Scientist: The target is a Fido domain-containing protein: MSLISSTFVIAVHDEILLQTGVGRTGCHIEKLESVLSRIDQQMYYSNVSDIFEIAAWFGIAISKGHAFVDGNKRTGLAVMLTYLEIQGVTIQEQTGLDDLMVDIVESQEEHELLAKIVAEFLYELSII

The starting antibody Fv is: VH: EVQLVQSGAEVKKPGESLKISCKGSGYTFTDYSIGWVRQMPGKGLEWMGIIYLRRDIIRYSPSFQGQVTISADKSISTAYLQWSSLKASDTAMYYCARSPLPGKIDDAYGYWGQGTLVTVSS VL: QSVLTQPPSVSGAPGQRVTISCTGSSSNSRWGNDVHWYQQLPGTAPKLLIYGNNKRPSGVPDRFSGSKSGTSASLAITGLQSEDEADYYCQSLEIFTLIGVFGGGTKLTVL

This is the structural model for those sequences.
């Protein structure tokens, strides 16, 4: 159901670290696959079909999941935006999205509610 | 013209349930949020909670979490504030309010209902 | 928990300038949240006076102005008039918790 595999997420992560030169590579593959499996379950069993909410789930789960040694926030952001691109949505104004990811990681909200909040922000950005 | 019309004044006894309403008109109801504000007699404004209707996000002030229920019926453009068991301390004016612009989370309250006076006395 | 602190009262003579402070703006977000101001005349619902720290809605005179610096916000009223006698509230919203807070309110008396 997910269009985004662990192999793809690792490739995005490794490319980000290579381009920036900041951070160490490394992945706990079982953790990453567990994270992605939970997103697939959200899509299937909970009838979550809102593309912004699904994108938010990827961003939250990857950034908070600690599957990578470094670059979890940057990878979460990139995967979130890539999912939206696949769905035909481009976020043109990306200023401040690094700060969004910090707020996501620091949030104490339950993930389901946080996904809805983040989805609302992505939607607001998509229409400007 | 944007309007928020609230249900009429209520006189209730402690322990009774109550559901008051806020009907929006003149705009696309689901594009905005509706906030609820309490004002006890002679006191200031207290933020109670909010509903974002596009994704059914409901948030409460910690002071009101578990004390009230916020809900909506989108088919009739109406938001609700509800108590399962009223207390005398719930005696207050209750306002609903809407953001001035669509799609913005960090927005002010540009439109206000007329208020619903709830009196709870033995 | 966020708290917005206002003085309980301020006063001024007609034609004078008064300011009302609002301290401890509640945002912890990197994106920062704005402070909004409301006027409440006796027996009426509040009215939006200033939004986004310093913007006036249509119909609000330019003698009302707002500003914000760090965790402090201020509403200024110049050319004070008797009809300005009201309660004034600041308000903000925590952007990622979506929890709002009002200040305690300031009663403005025109002497």
């Amino acid at each position: 159901m997910s269009l985004i595999s662990s192999t793809f997420v690792i490739a995005v992560h490794d490319e980000i670290l290579l381009q920036t030169g900041v951070g160490r590579t490394g992945c706990h593959i079982e953790k990453l696959e567990s994270v992605l499996s939970r997103i697939d379950q959200q899509m299937y069993y909970s009838n979550v079909s809102d593309i912004f909410e699904i994108a938010a789930w990827f961003g939250i789960a990857i950034s908070k999941g600690h599957a990578f040694v470094d670059g979890n926030k940057r990878t979460g952001l990139a995967v979130m935006l890539t999912y939206l691109e696949i769905q035909g949505v481009t976020i043109q104004e990306q200023t401040g999205l690094d700060d969004l990811m910090v707020d996501i990681v620091e949030s104490q909200e339950e993930h389901e509610l946080l996904a809805k909040i983040v989805a609302e922000f992505l939607y607001e950005l998509s229409i400007i | 013209e944007v309007q928020l019309v609230q249900s009429g004044a209520e006189v209730k006894k402690p322990g009774e349930s109550l559901k008051i309403s806020c009907k929006g008109s003149g705009y696309t109801f689901t594009d905005y949020s509706i906030g609820w504000v309490r004002q006890m007699p002679g006191k200031g404004l207290e933020w109670m909670g909010i509903i974002y209707l596009r994704r059914d996000i409901i948030r409460y002030s910690p002071s009101f979490q578990g004390q009230v229920t916020i809900s909506a019926d989108k088919s009739i453009s109406t938001a609700y504030l509800q108590w399962s068991s009223l207390k005398a301390s719930d005696t207050a004016m209750y306002y609903c309010a809407r953001s001035p612009l669509p799609g913005k989370i960090d927005d002010a309250y540009g439109y206000w209902g007329q208020g619903t006076l709830v009196t709870v006395s033995s | 928990q966020s708290v917005l602190t206002q003085p309980p009262s301020v006063s001024g003579a007609p034609g004078q300038r008064v300011t009302i402070s609002c301290t401890g703006s509640s945002s912890n977000s990197r994106w920062g949240n704005d402070v909004h101001w409301y006027q409440q005349l006796p027996g009426t619902a509040p009215k939006l006076l200033i939004y986004g720290n310093n913007k006036r809605p249509s119909g609000v005179p330019d003698r009302f102005s707002g500003s914000k610096s760090g965790t402090s916000a201020s509403l200024a009223i110049t050319g004070l008039q008797s009809e300005d006698e009201a309660d004034y509230y600041c308000q903000s919203l925590e952007i990622f918790t979506l929890i709002g807070v009002f200040g305690g309110g300031t009663k403005l008396t025109v002497l």

Colleague: Every structure and outcome here comes from prediction, and none from measurement.

Scientist: With each chain numbered sequentially, the first trial is light p.Ser29Lys in CDR-L1, where the serine has no stable contact with the target. What happens?

Colleague: Predicted binding is about the same, so the starting design stays. Lys29 only grazes target Asp99, and heavy Ile105 stops packing against target Glu124. The opposite charges probably meet too loosely to help.

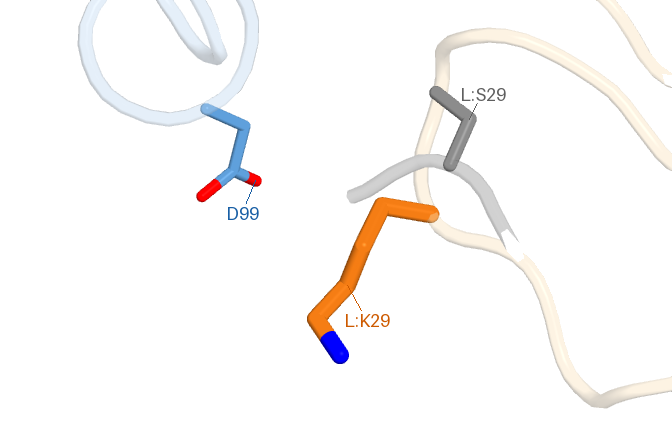
Light p.Ser29Lys near target Asp99, with the old binder laid onto the new pose, the old side chain gray, the new one orange and the target blue. These views use one predicted model apiece and draw its polar contacts as dashes; the discussion ignores those that don't recur across predictions.

Scientist: Light Phe96 in CDR-L3 rests against target Leu100, Asp103 and Phe121. What does p.Phe96Leu do?

Colleague: Computed binding goes up, making this the best design so far. Leu96 keeps target Leu100 and Asp103 and trades Phe121 for Ile104. Light Trp31 gains contact with target Leu97 and a backbone hydrogen bond to Asp103, while heavy Ile105 loses its packing against target Glu124. A smaller, branched hydrophobe may fit between these helical side chains better than a flat ring.

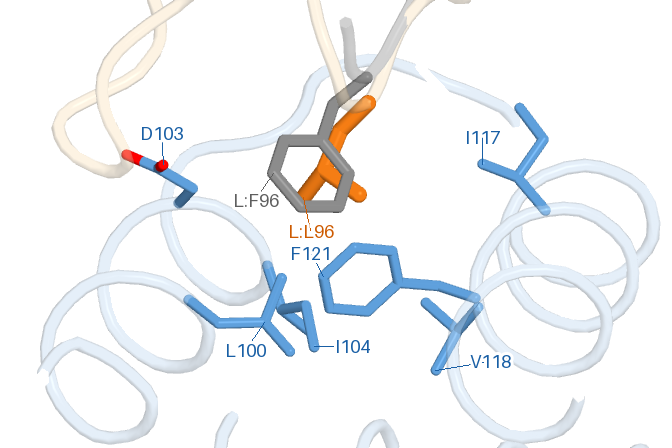
Light p.Phe96Leu among target Leu100, Asp103, Ile104 and Phe121.

Scientist: Heavy Arg59 in CDR-H2 forms a salt bridge with target Glu109. How does p.Arg59Leu fare?

Colleague: It is strongly disfavored by the calculation, and arginine stays. The complex cannot be placed reliably, so there are no new contacts to interpret. Leucine cannot pair with a carboxylate, which is a plausible cause.

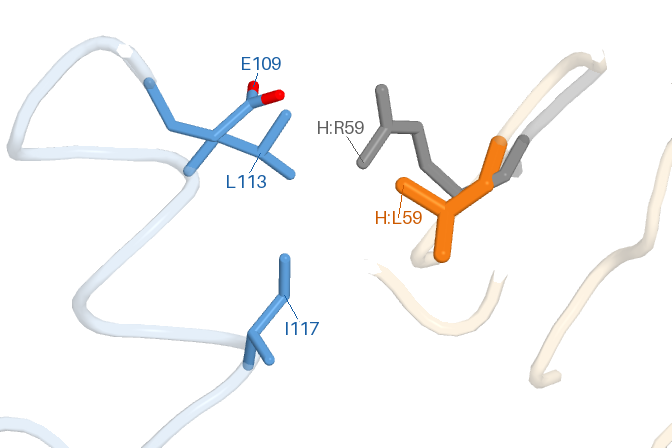
Heavy p.Arg59Leu with target Glu109, Leu113 and Ile117.

Scientist: What about light p.Ile95Arg in CDR-L3? The isoleucine only brushes target Ile117.

Colleague: That design is predicted to bind more tightly, and the change is kept. Arg95 lies against target Phe121. Both its long aliphatic stem and its flat guanidinium group can suit an aromatic neighbor, so the extra reach probably turns a marginal position into a useful one.

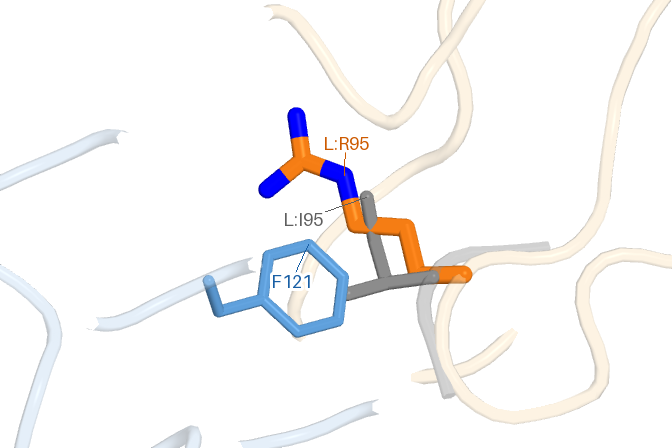
Light p.Ile95Arg beside target Phe121.

Scientist: On this new background, light Ser29 lightly touches target Asp103. How does p.Ser29Lys do here?

Colleague: Predicted binding is essentially unchanged, so serine remains. The lysine finds no lasting partner, suggesting that a positive charge near acidic residues achieves little unless it is positioned to pair with one. The salt bridge from heavy Arg54 to target Glu120 also disappears, without evident cost.

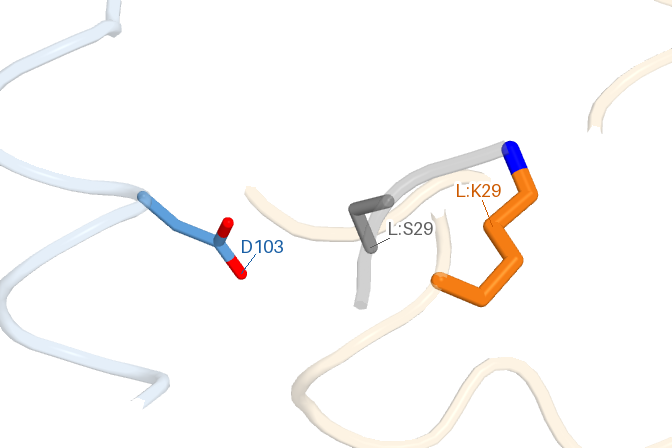
Light p.Ser29Lys with target Asp103.

Scientist: Heavy Ile57 in CDR-H2 sits against target Lys116 and Ile117. What comes of p.Ile57Val?

Colleague: Computed binding goes down, and the change is dropped. Val57 retains target Lys116 but misses Ile117, and heavy Arg59 loses its contact with target Leu113. Isoleucine's extra carbon seems to be needed to reach this nonpolar patch, and may support the packing next door.

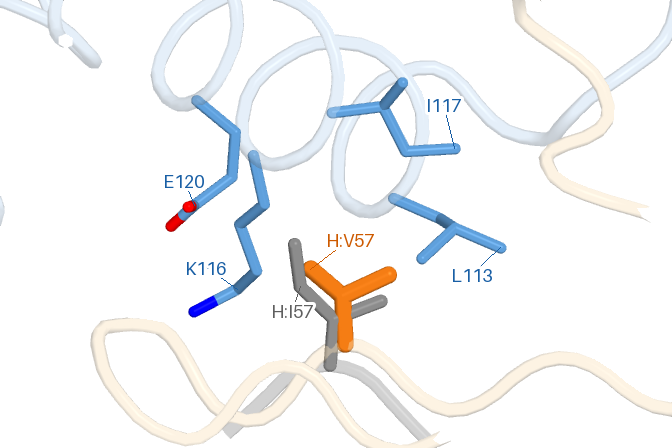
Heavy p.Ile57Val with target Leu113, Lys116, Ile117 and Glu120.

Scientist: In CDR-H3, heavy Gly103 makes only glancing contact with target Glu124. What is the result of p.Gly103Tyr?

Colleague: The calculation has no clear preference, so glycine stays. Tyr103 lies against target Tyr123 and Ile127, but heavy Ile105 loses its backbone hydrogen bond to target Glu124. The added packing and the lost bond may cancel out.

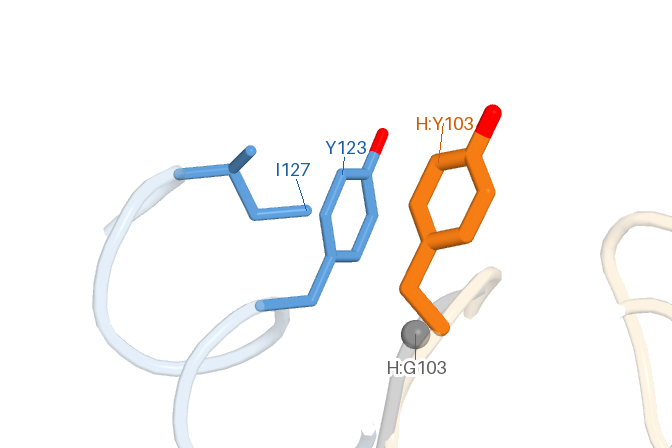
Heavy p.Gly103Tyr beside target Tyr123 and Ile127.

Scientist: Heavy Arg54 in CDR-H2 has a salt bridge to target Glu120 and leans on Tyr123. What happens with p.Arg54Val?

Colleague: Predicted binding is reduced, and arginine is retained. Val54 manages only a faint contact with target Glu120. Since that salt bridge vanishes without penalty in the second light p.Ser29Lys trial, losing the reach to target Tyr123 may matter at least as much as losing the ion pair.

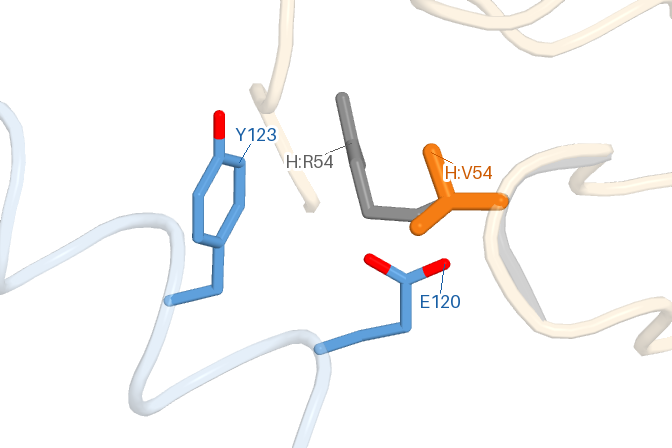
Heavy p.Arg54Val with target Glu120 and Tyr123.

Scientist: In the best design so far, heavy Arg59 pairs with target Glu109 and also contacts Leu113. How about p.Arg59Gln?

Colleague: The variant is predicted to bind more weakly and is set aside. Gln59 just skims both target residues. Glutamine is polar but shorter and neutral, so it probably replaces neither the charge nor the packing of arginine.

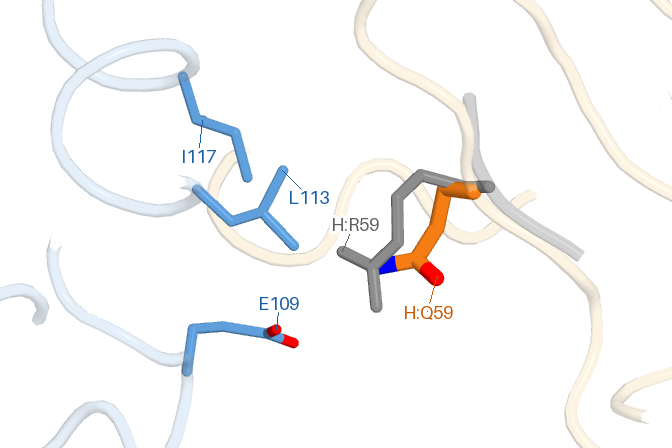
Heavy p.Arg59Gln with target Glu109, Leu113 and Ile117.

Scientist: Heavy Ile105 in CDR-H3 contacts target Glu120 and Phe121, with a backbone hydrogen bond to Glu124. What does p.Ile105Val do?

Colleague: It is favored by the calculation and becomes the best design so far. Val105 preserves all those interactions, and heavy Ile57 gains contact with target Glu120. Trimming a carbon here may let the neighboring loop settle closer to the helix. The same substitution is disfavored at heavy position 57, so the preferred size depends on the site.

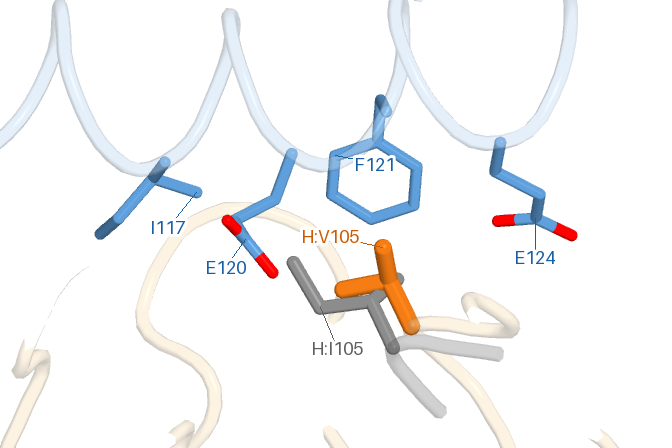
Heavy p.Ile105Val among target Ile117, Glu120, Phe121 and Glu124.

Scientist: Light Trp31 in CDR-L1 now has no persistent contact with the target. What follows from p.Trp31Ser?

Colleague: Computed binding holds roughly level, and tryptophan stays. Serine makes no stable contact either. Although the large ring touches the target in earlier designs, it appears to contribute little in this one.

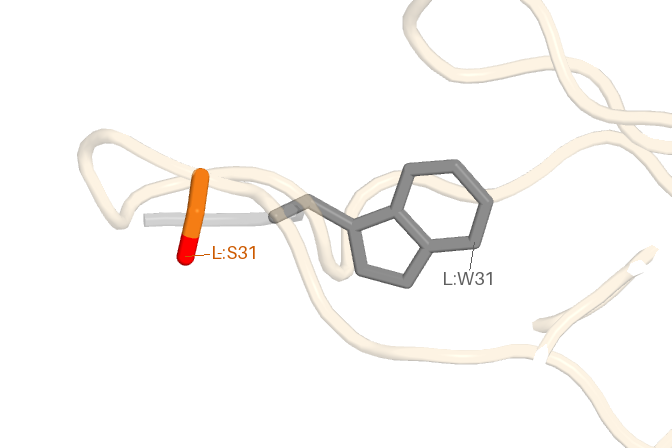
Light p.Trp31Ser, with the old binder laid onto the new pose and no target residue close enough to draw.

Scientist: What about heavy p.Arg59Asp, replacing the arginine that meets target Glu109 and Leu113?

Colleague: Computed binding goes down sharply, so the change is rejected. Asp59 puts a negative charge close to target Glu109, probably turning attraction into repulsion. Contacts shift elsewhere too. Heavy Val105 loses its packing against target Glu120 and Phe121, and heavy Ile57 loses target Glu120. Heavy Arg54 gains packing against target Glu120 and a salt bridge to Glu124, which heavy Leu101 also touches, but these gains apparently do not compensate.

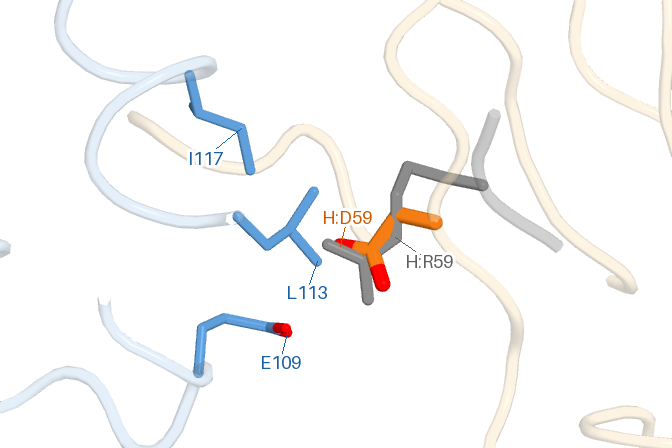
Heavy p.Arg59Asp with target Glu109, Leu113 and Ile117.

Scientist: Heavy Pro100 in CDR-H3 has no regular partner on the target. How does p.Pro100Asn turn out?

Colleague: Predicted binding is improved, and the change is carried forward. Asn100 has no regular partner either, so the contacts do not explain the result. Removing proline's backbone constraint might let the loop sit more comfortably, but that is conjecture.

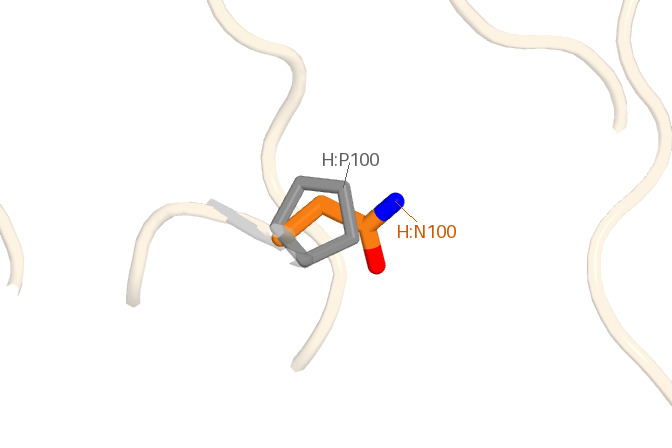
Heavy p.Pro100Asn, with no target residue close enough to draw.

Scientist: Heavy Arg59 still bridges to target Glu109 and lies along Leu113. What does p.Arg59Tyr give?

Colleague: It is computed to be highly unfavorable, and arginine remains. Tyr59 hydrogen-bonds to target Glu109 and contacts Leu113 and Ile117. However, light Leu96 loses target Leu100 and Leu114, and light Leu98 loses target Phe121. A neutral hydrogen-bond donor seems a poor substitute for the positive charge, and the ring may disturb the light chain's fit.

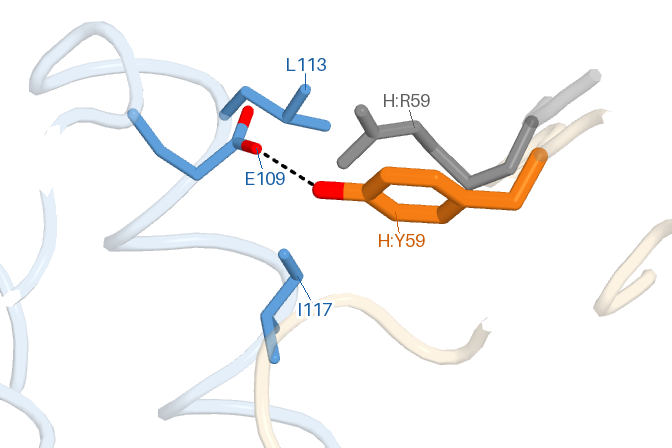
Heavy p.Arg59Tyr with target Glu109, Leu113 and Ile117.

Scientist: And heavy p.Arg59Phe, starting from the same contacts with target Glu109 and Leu113?

Colleague: This design is predicted to bind much more weakly and is not kept. Phe59 rests on target Leu113 and Ile117 but offers nothing to Glu109. Heavy Tyr52 gains contact with target Glu120, and heavy Arg54 a hydrogen bond to target Tyr123. Meanwhile, heavy Ile57 loses target Ile117, light Leu96 loses target Leu100, and light Arg95 loses a hydrogen bond to the backbone of target Asp99. Hydrophobic contact apparently cannot stand in for the salt bridge.

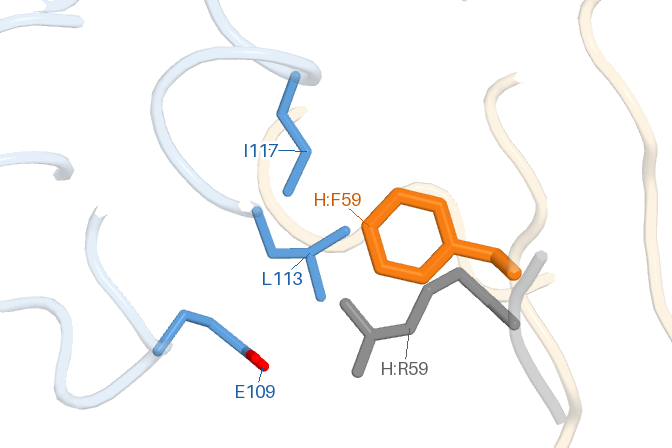
Heavy p.Arg59Phe with target Glu109, Leu113 and Ile117.

Scientist: Heavy Val105 touches target Glu120, Phe121 and Glu124, with a backbone hydrogen bond to Glu124. What happens with p.Val105Ile?

Colleague: The reversal is disfavored by the calculation, so valine stays. Ile105 keeps the hydrogen bond and the contacts with target Glu120 and Phe121, but no longer packs against Glu124. Light Arg95 also loses its bond to the backbone of target Asp99. This agrees with the earlier trial at this position and suggests that the space suits the smaller residue.

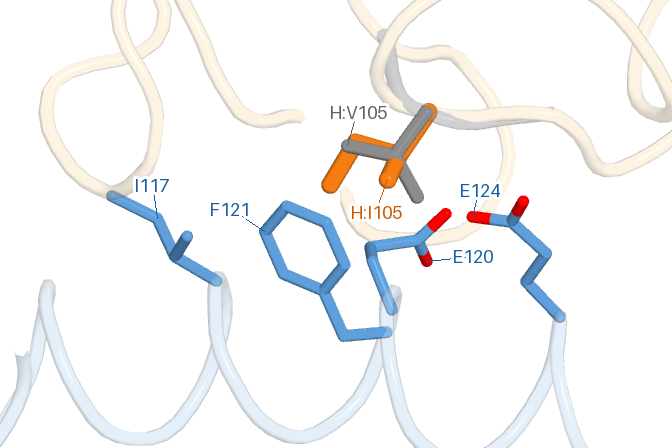
Heavy p.Val105Ile among target Ile117, Glu120, Phe121 and Glu124.

Scientist: Which design is best overall?

Colleague: The one combining light p.Phe96Leu and p.Ile95Arg with heavy p.Ile105Val and p.Pro100Asn. Its predicted binding is greatly improved over the start, and its interface is modelled with confidence.

Its sequence is: VH: EVQLVQSGAEVKKPGESLKISCKGSGYTFTDYSIGWVRQMPGKGLEWMGIIYLRRDIIRYSPSFQGQVTISADKSISTAYLQWSSLKASDTAMYYCARSNLPGKVDDAYGYWGQGTLVTVSS VL: QSVLTQPPSVSGAPGQRVTISCTGSSSNSRWGNDVHWYQQLPGTAPKLLIYGNNKRPSGVPDRFSGSKSGTSASLAITGLQSEDEADYYCQSLERLTLIGVFGGGTKLTVL

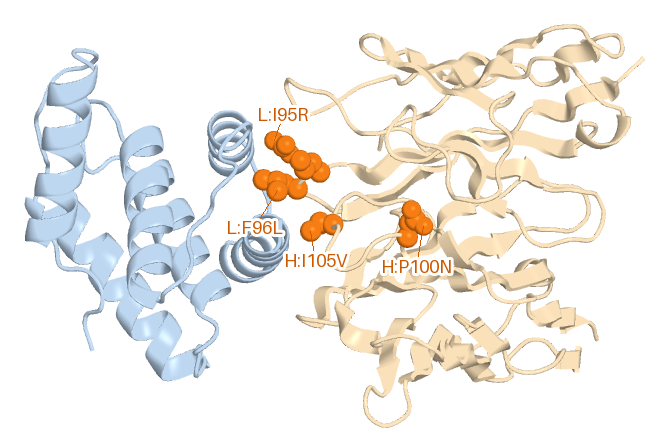
The final complex, with the target pale blue, the binder pale orange and the side chains that differ from the start as orange spheres.

Scientist: So what does this target want from a binder?

Colleague: The predictions favor well-sized aliphatic side chains against the target's helices, with positive charges placed to meet its acidic residues.

For packing, they favor leucine at light 96, which in the final design touches target Leu100, Asp103, Ile104, Leu114 and Phe121. They prefer isoleucine at heavy 57, reaching target Ile117, but valine at heavy 105, beside target Phe121. Light Leu98 also covers those target residues, though no trial tests it.

For charge, the clearest preference is arginine at heavy 59, paired with target Glu109. Arginine is also favored at heavy 54, against target Tyr123, and at light 95, where it ends up bridging to target Asp103, bonding to the Asp99 backbone and touching Phe121. Heavy Arg55 pairs with target Asp50 and Glu120, and heavy Lys104 with target Glu124, although neither is varied. Asparagine is favored over proline at heavy 100 for unclear reasons.

The predictions argue against acidic, aromatic or other neutral replacements at heavy 59, and against shortening heavy 54 or 57 to valine. They show no benefit from lysine at light 29 or tyrosine at heavy 103.